The target is a type III secretion protein from an unclassified Pseudomonas, possibly a single domain of it.

Target sequence: MDAQLNQQCATLRAMSSAEAAQWLLREYPAASPASAVALQLIPHRSWQRSEQRLLAEHYLTLSFASARPYQAFCSIMPTRVLADWVAQRLPQSPRDRSLLAYLLLPTLKQNTRTERDAEAMERLAQALRDKAESDPEHTADE

Starting minibinder sequence: MYRRGDLTARAVLHPSGLSYTIIVTDARGNELTRKIDPAQTAEELRQSQKSLVDFYEATYLRR

Every structure and outcome here is a computational prediction, and none is a laboratory measurement.

## Glutamate 44 to leucine

With glutamate 44 changed to leucine, the binder's predicted association with the target deteriorates sharply. Glu44 sits in the binder's helix and rests against target Arg68, where a negative side chain complements a positive one. Leucine offers only hydrocarbon, and the mutant yields no reliable complex. Lost charge pairing is a plausible cause. The starting design remains the incumbent, the best design so far.

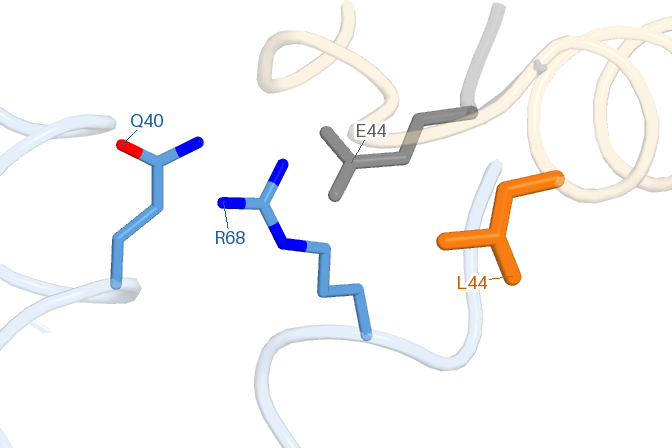
Glutamate 44 to leucine beside target Gln40 and Arg68, with the old side chain gray, the new one orange and target residues blue. Here and below, any dashes link polar atoms that lie close in one sampled model; the text counts only contacts that most of the models share.

## Arginine 4 to glutamine

The arginine 4 to glutamine form is predicted to grip the target less tightly. Neither side chain, on the binder's first strand, keeps hold of the target. Elsewhere, binder Leu18 trades packing on target Ala34 for a backbone hydrogen bond to target Gln40, while binder Lys35 and Ile36 gain contacts. These scattered changes do not explain the decline, and Arg4 stays.

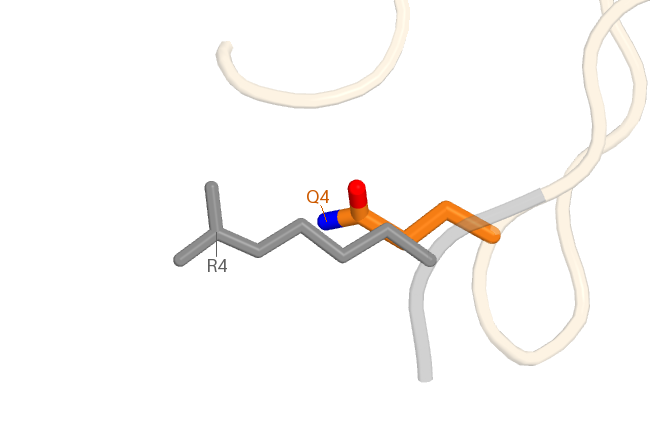
Arginine 4 to glutamine, with no target residue near enough to draw.

## Leucine 52 to arginine

My guess from the modelling is that changing leucine 52 to arginine greatly weakens binding. Leu52 lies in the binder's helix against target Ala65 and Leu99, both nonpolar. Arginine would bring a long, charged side chain into a patch poorly suited to replace the water around it. No dependable pose emerges, and the incumbent stands.

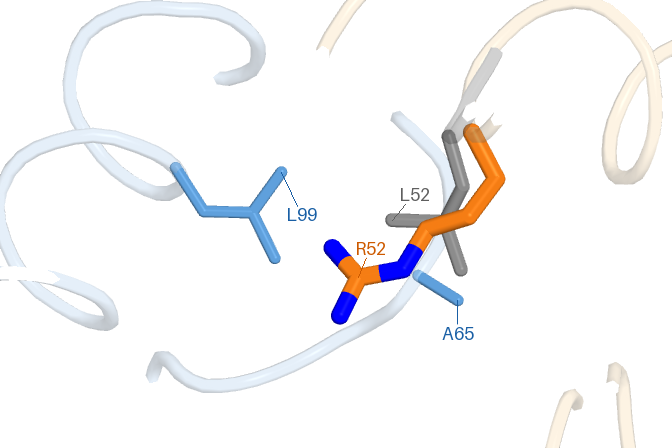
Leucine 52 to arginine, with target Ala65 and Leu99.

## Serine 48 to isoleucine

Predicted binding strength for the serine 48 to isoleucine mutant is about level with the incumbent's. Ser48, in the binder's helix, only brushes target Ala65 and Ser66. Isoleucine packs against both, and binder Asp37 gains hydrogen bonds to their backbone. However, binder Glu44 loses its packing on target Arg68, as does binder Leu52 on target Ala65. The gains and losses may cancel, and the substitution is not kept.

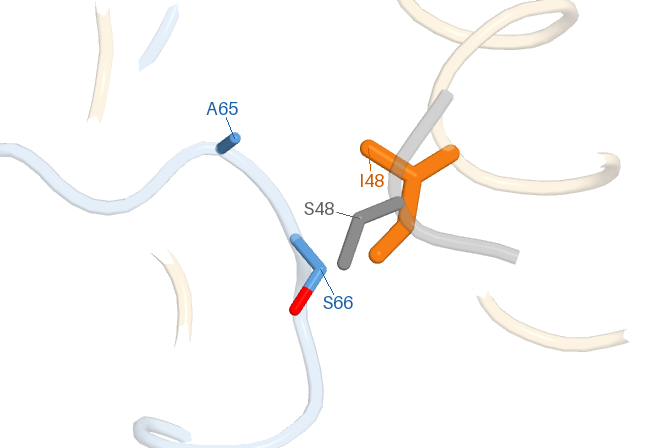
Serine 48 to isoleucine, with target Ala65 and Ser66.

## Glutamate 44 to arginine

In simulations of the complex, the glutamate 44 to arginine mutant binds far less favorably than the incumbent. The binder's acidic neighbor of target Arg68 becomes basic, so repulsion probably replaces attraction. The model cannot place this binder with confidence, and Glu44 is retained.

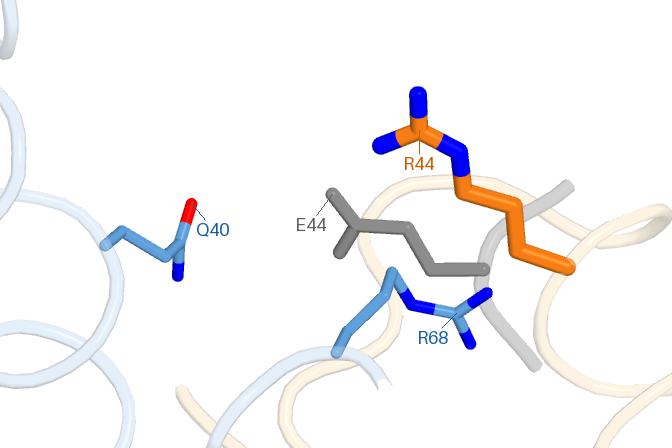
Glutamate 44 to arginine, with target Gln40 and Arg68.

## Serine 48 to alanine

The serine 48 to alanine mutant, modelled with the target, seems no different as a binder. Alanine skims target Ala65 and Ser66 just as serine does. Together with the isoleucine result, this suggests that the hydroxyl contributes little and that the position tolerates a range of sizes. The incumbent is unchanged.

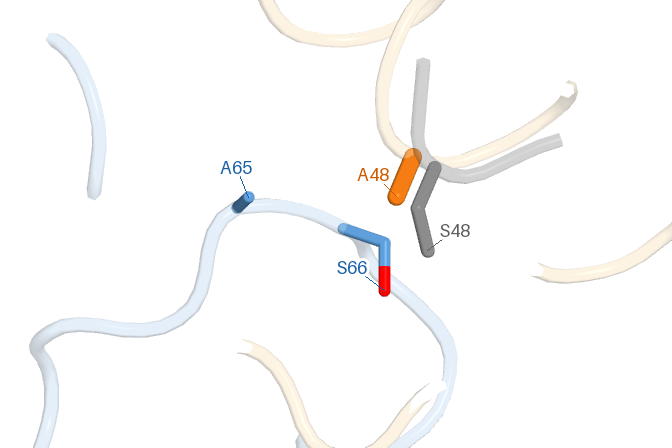
Serine 48 to alanine, with target Ala65 and Ser66.

## Phenylalanine 55 to tryptophan

With phenylalanine 55 changed to tryptophan, the predicted association improves. Phe55 projects from the binder's helix onto target Ser98, Leu99 and Tyr102. Tryptophan keeps those contacts, reaches target Arg95 and forms a hydrogen bond with Ser98. Its larger ring system includes an NH donor, which probably suits this partly nonpolar, partly polar surface.

Nearby, the backbone of binder Leu32 gains a hydrogen bond to target Arg95, while binder Tyr56 and Leu52 lose their packing on target Arg95 and Ala65, respectively. This mutant becomes the incumbent, and Trp55 is carried forward.

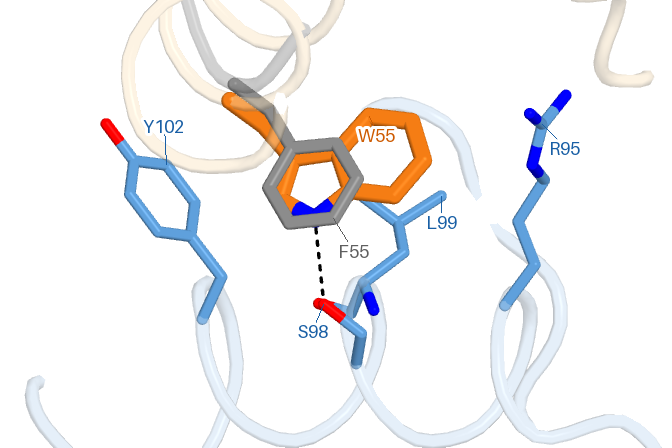
Phenylalanine 55 to tryptophan, with target Arg95, Ser98, Leu99 and Tyr102.

## Glutamate 44 to proline

The glutamate 44 to proline form is predicted to hold the target much less tightly. In the new incumbent, binder Glu44 hydrogen bonds to target Gln40 and engages target Arg68 through packing and a backbone hydrogen bond. Proline, which lacks both the charge and a backbone NH, keeps no stable contact.

The binder shifts, and its Lys35 loses a salt bridge to target Asp96 and packing on target Leu99. Binder Arg34 pairs with Asp96 instead, apparently without making up the loss. The substitution is dropped.

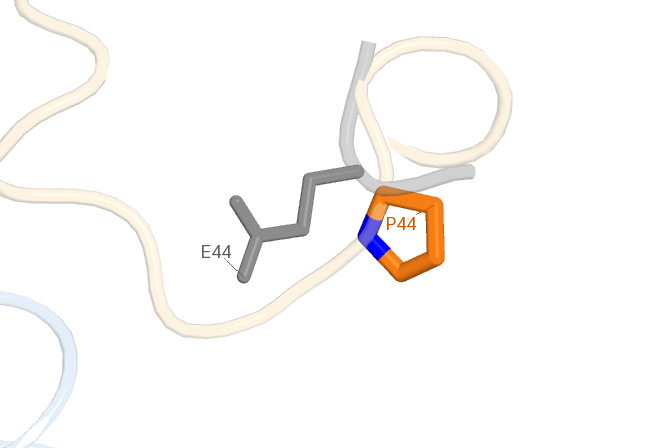
Glutamate 44 to proline, with the old binder laid onto the new pose and no target residue close enough to draw.

## Glutamate 44 to alanine

I expect from the modelling that changing glutamate 44 to alanine weakens binding. Alanine still packs on target Arg68, but the hydrogen bonds at this position disappear, along with the one from binder Gln47 to Arg68. Binder Leu52 regains target Ala65. Since alanine is comfortable in a helix, the decline points to the missing carboxylate, and its small size may explain why the penalty is milder than for the other replacements. Glu44 stays.

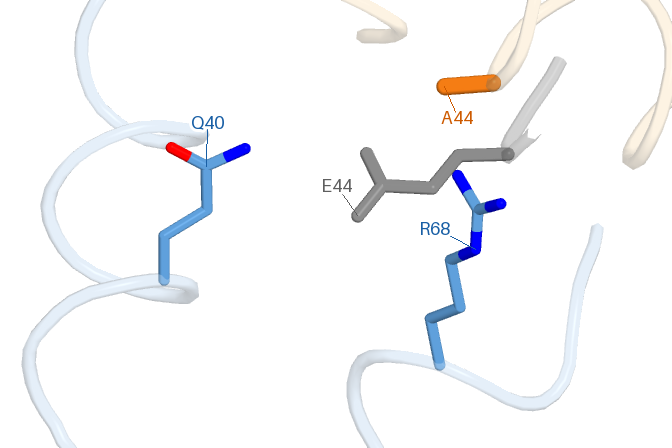
Glutamate 44 to alanine, with target Gln40 and Arg68.

## Glutamate 44 to arginine alongside Trp55

Computed binding strength for glutamate 44 to arginine, now tested with Trp55 present, is far below the incumbent's. In place of glutamate's contacts with target Gln40 and Arg68, there is again no trustworthy pose. The tryptophan further along the helix does not appear to offset a likely clash of positive charges, and the incumbent holds.

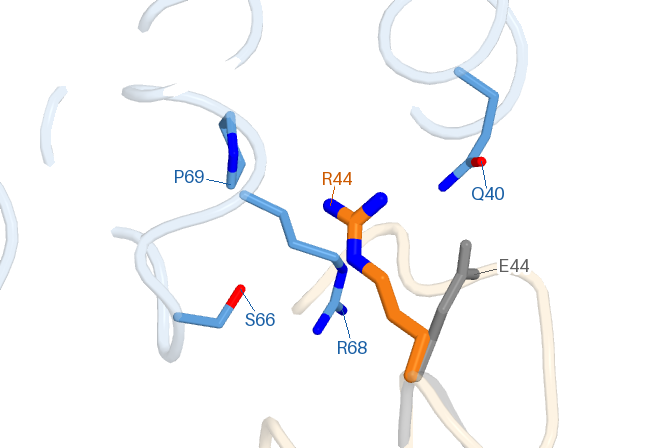
Glutamate 44 to arginine, laid onto the earlier design's pose, with target Gln40, Ser66, Arg68 and Pro69.

## Alanine 58 to leucine

In simulations, the alanine 58 to leucine mutant binds about as favorably as the incumbent. Ala58, roughly a helical turn beyond Trp55, only grazes target Tyr102, whereas leucine packs against it. Leucine is a reasonable partner for an aromatic ring, but this contact may be too peripheral to matter. Ala58 is kept.

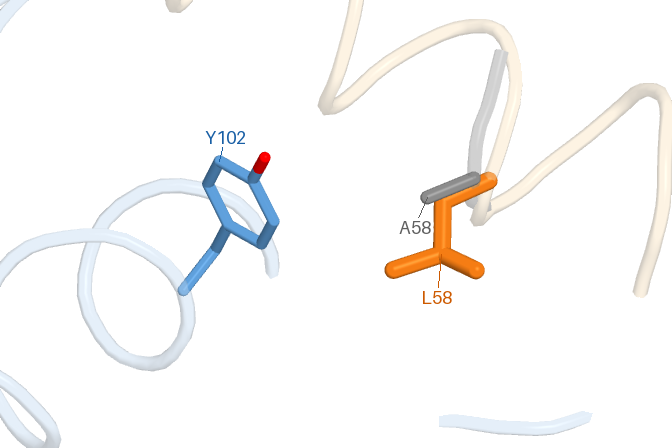
Alanine 58 to leucine, with target Tyr102.

## Serine 51 to leucine

The serine 51 to leucine mutant, modelled with the target, seems a much weaker binder. Ser51, in the binder's helix, lies lightly against target Ala65, Ser66, Tyr102 and Leu103. Leucine packs on Leu103, and binder Ile36 gains a backbone hydrogen bond with target Ala65. However, the hydrogen bonds from binder Glu44 to target Gln40 and from binder Gln47 to target Arg68 are lost. The extra bulk may disturb how the helix sits, and the substitution is discarded.

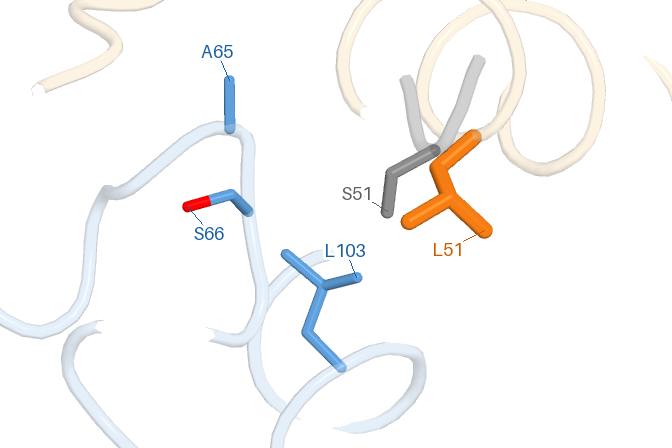
Serine 51 to leucine, with target Ala65, Ser66 and Leu103.

## Leucine 52 to isoleucine

With leucine 52 changed to isoleucine, the predicted association deteriorates greatly. Both side chains pack on target Leu99, so the contacts do not account for the result. Isoleucine branches closer to the backbone, which may fit the helix or the interface less well. With arginine also faring poorly, the position seems to need leucine's shape as well as its nonpolar character. Leu52 remains.

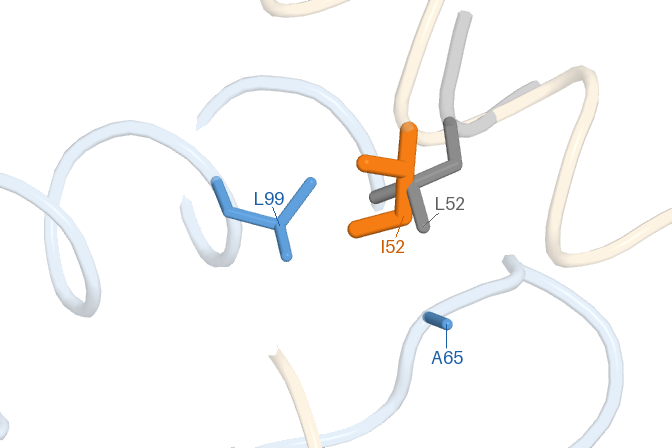
Leucine 52 to isoleucine, with target Ala65 and Leu99.

## Isoleucine 36 to methionine

The isoleucine 36 to methionine form is predicted to grip the target more tightly. Ile36, on the binder's fourth strand, only just reaches target Ser63. Methionine lightly touches both Ser63 and Ala65, while binder Glu44 loses its hydrogen bond to target Gln40. These small changes do not clearly explain the gain, though a flexible, unbranched side chain may settle more easily beside this target loop. The mutant becomes the incumbent, carrying Met36 and Trp55.

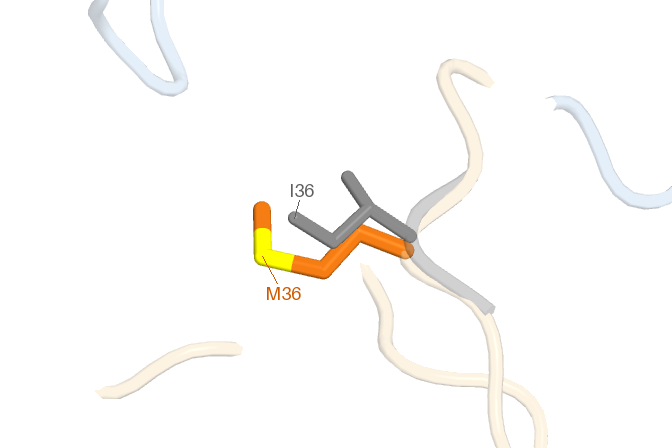
Isoleucine 36 to methionine, with no target residue near enough to draw.

## Alanine 39 to leucine

My reading of the prediction is that changing alanine 39 to leucine severely weakens binding. Ala39, in the loop before the binder's helix, makes glancing contact with target Arg68. Leucine packs on target Pro33 instead, and binder His14, Ser16 and Ser19 all lose their packing on that proline. Binder Lys35 gains a hydrogen bond to the backbone of target Ser63, but the larger side chain seems to displace a whole loop's contacts. Ala39 stays.

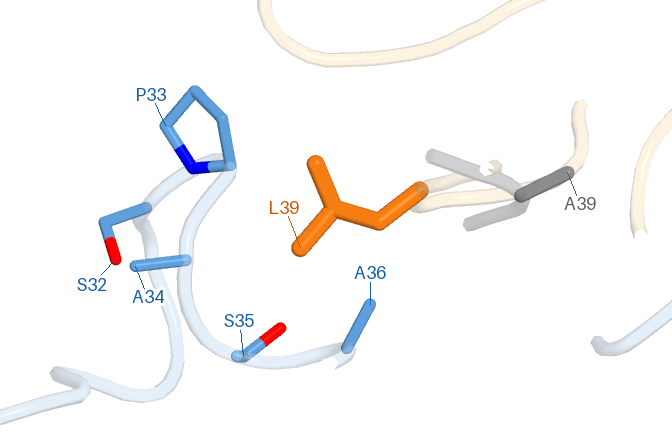
Alanine 39 to leucine, with the old binder laid onto the new pose, beside target Ser32, Pro33, Ala34, Ser35 and Ala36.

## Tyrosine 60 to phenylalanine

Predicted binding strength for the tyrosine 60 to phenylalanine mutant is far lower than for the incumbent. Tyr60, near the end of the binder's helix, packs on target Arg95 and hydrogen bonds to it. Phenylalanine lacks the hydroxyl and hardly reaches that arginine. Farther away, binder Ser16 and Ser19 lose their packing on target Pro33, as does binder Glu44 on target Arg68. The hydroxyl may therefore help hold the whole binder in position, and Tyr60 is retained.

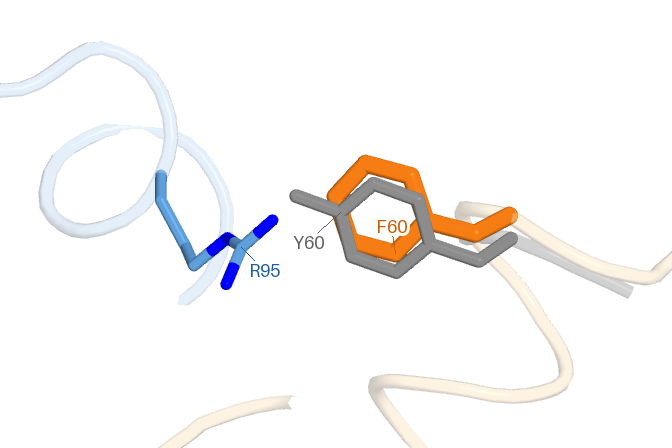
Tyrosine 60 to phenylalanine, with target Arg95.

## What the target wants from a binder

The best design combines phenylalanine 55 to tryptophan with isoleucine 36 to methionine. It is predicted to bind far better than the starting design, and its interface is modelled with confidence.

Final sequence: MYRRGDLTARAVLHPSGLSYTIIVTDARGNELTRKMDPAQTAEELRQSQKSLVDWYEATYLRR

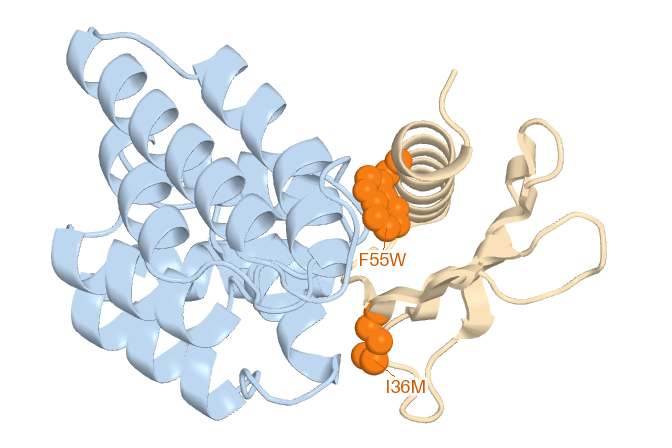
The whole final complex, with the target pale blue, the binder pale orange and the side chains that differ from the start as orange spheres.

Along the binder's helix, the predictions favor an acidic residue at position 44, where glutamate forms a salt bridge with target Arg68 in the final model. They favor leucine at 52 against target Leu99, tryptophan at 55 across target Arg95, Ser98, Leu99 and Tyr102, and tyrosine at 60 to hydrogen bond with Arg95. On the fourth strand, methionine is preferred to isoleucine at 36.

Other contacts support the modelled interface but are untested by substitution. Binder Lys35 pairs with target Asp96, binder Asp37 hydrogen bonds to the backbone of target Ala65, and binder Pro38 nestles among target Ala36, Leu39, Phe64 and Pro69. The binder loop from His14 to Ser19 covers target Pro33.

The predictions argue against removing or reversing the charge at binder position 44, putting arginine or isoleucine at 52, or losing the hydroxyl at 60. They also prefer arginine to glutamine at 4, for unclear reasons. Added nonpolar bulk brings no evident benefit at 48 or 58 and is costly at 39 and 51, where the predictions favor small side chains that leave the surrounding contacts intact.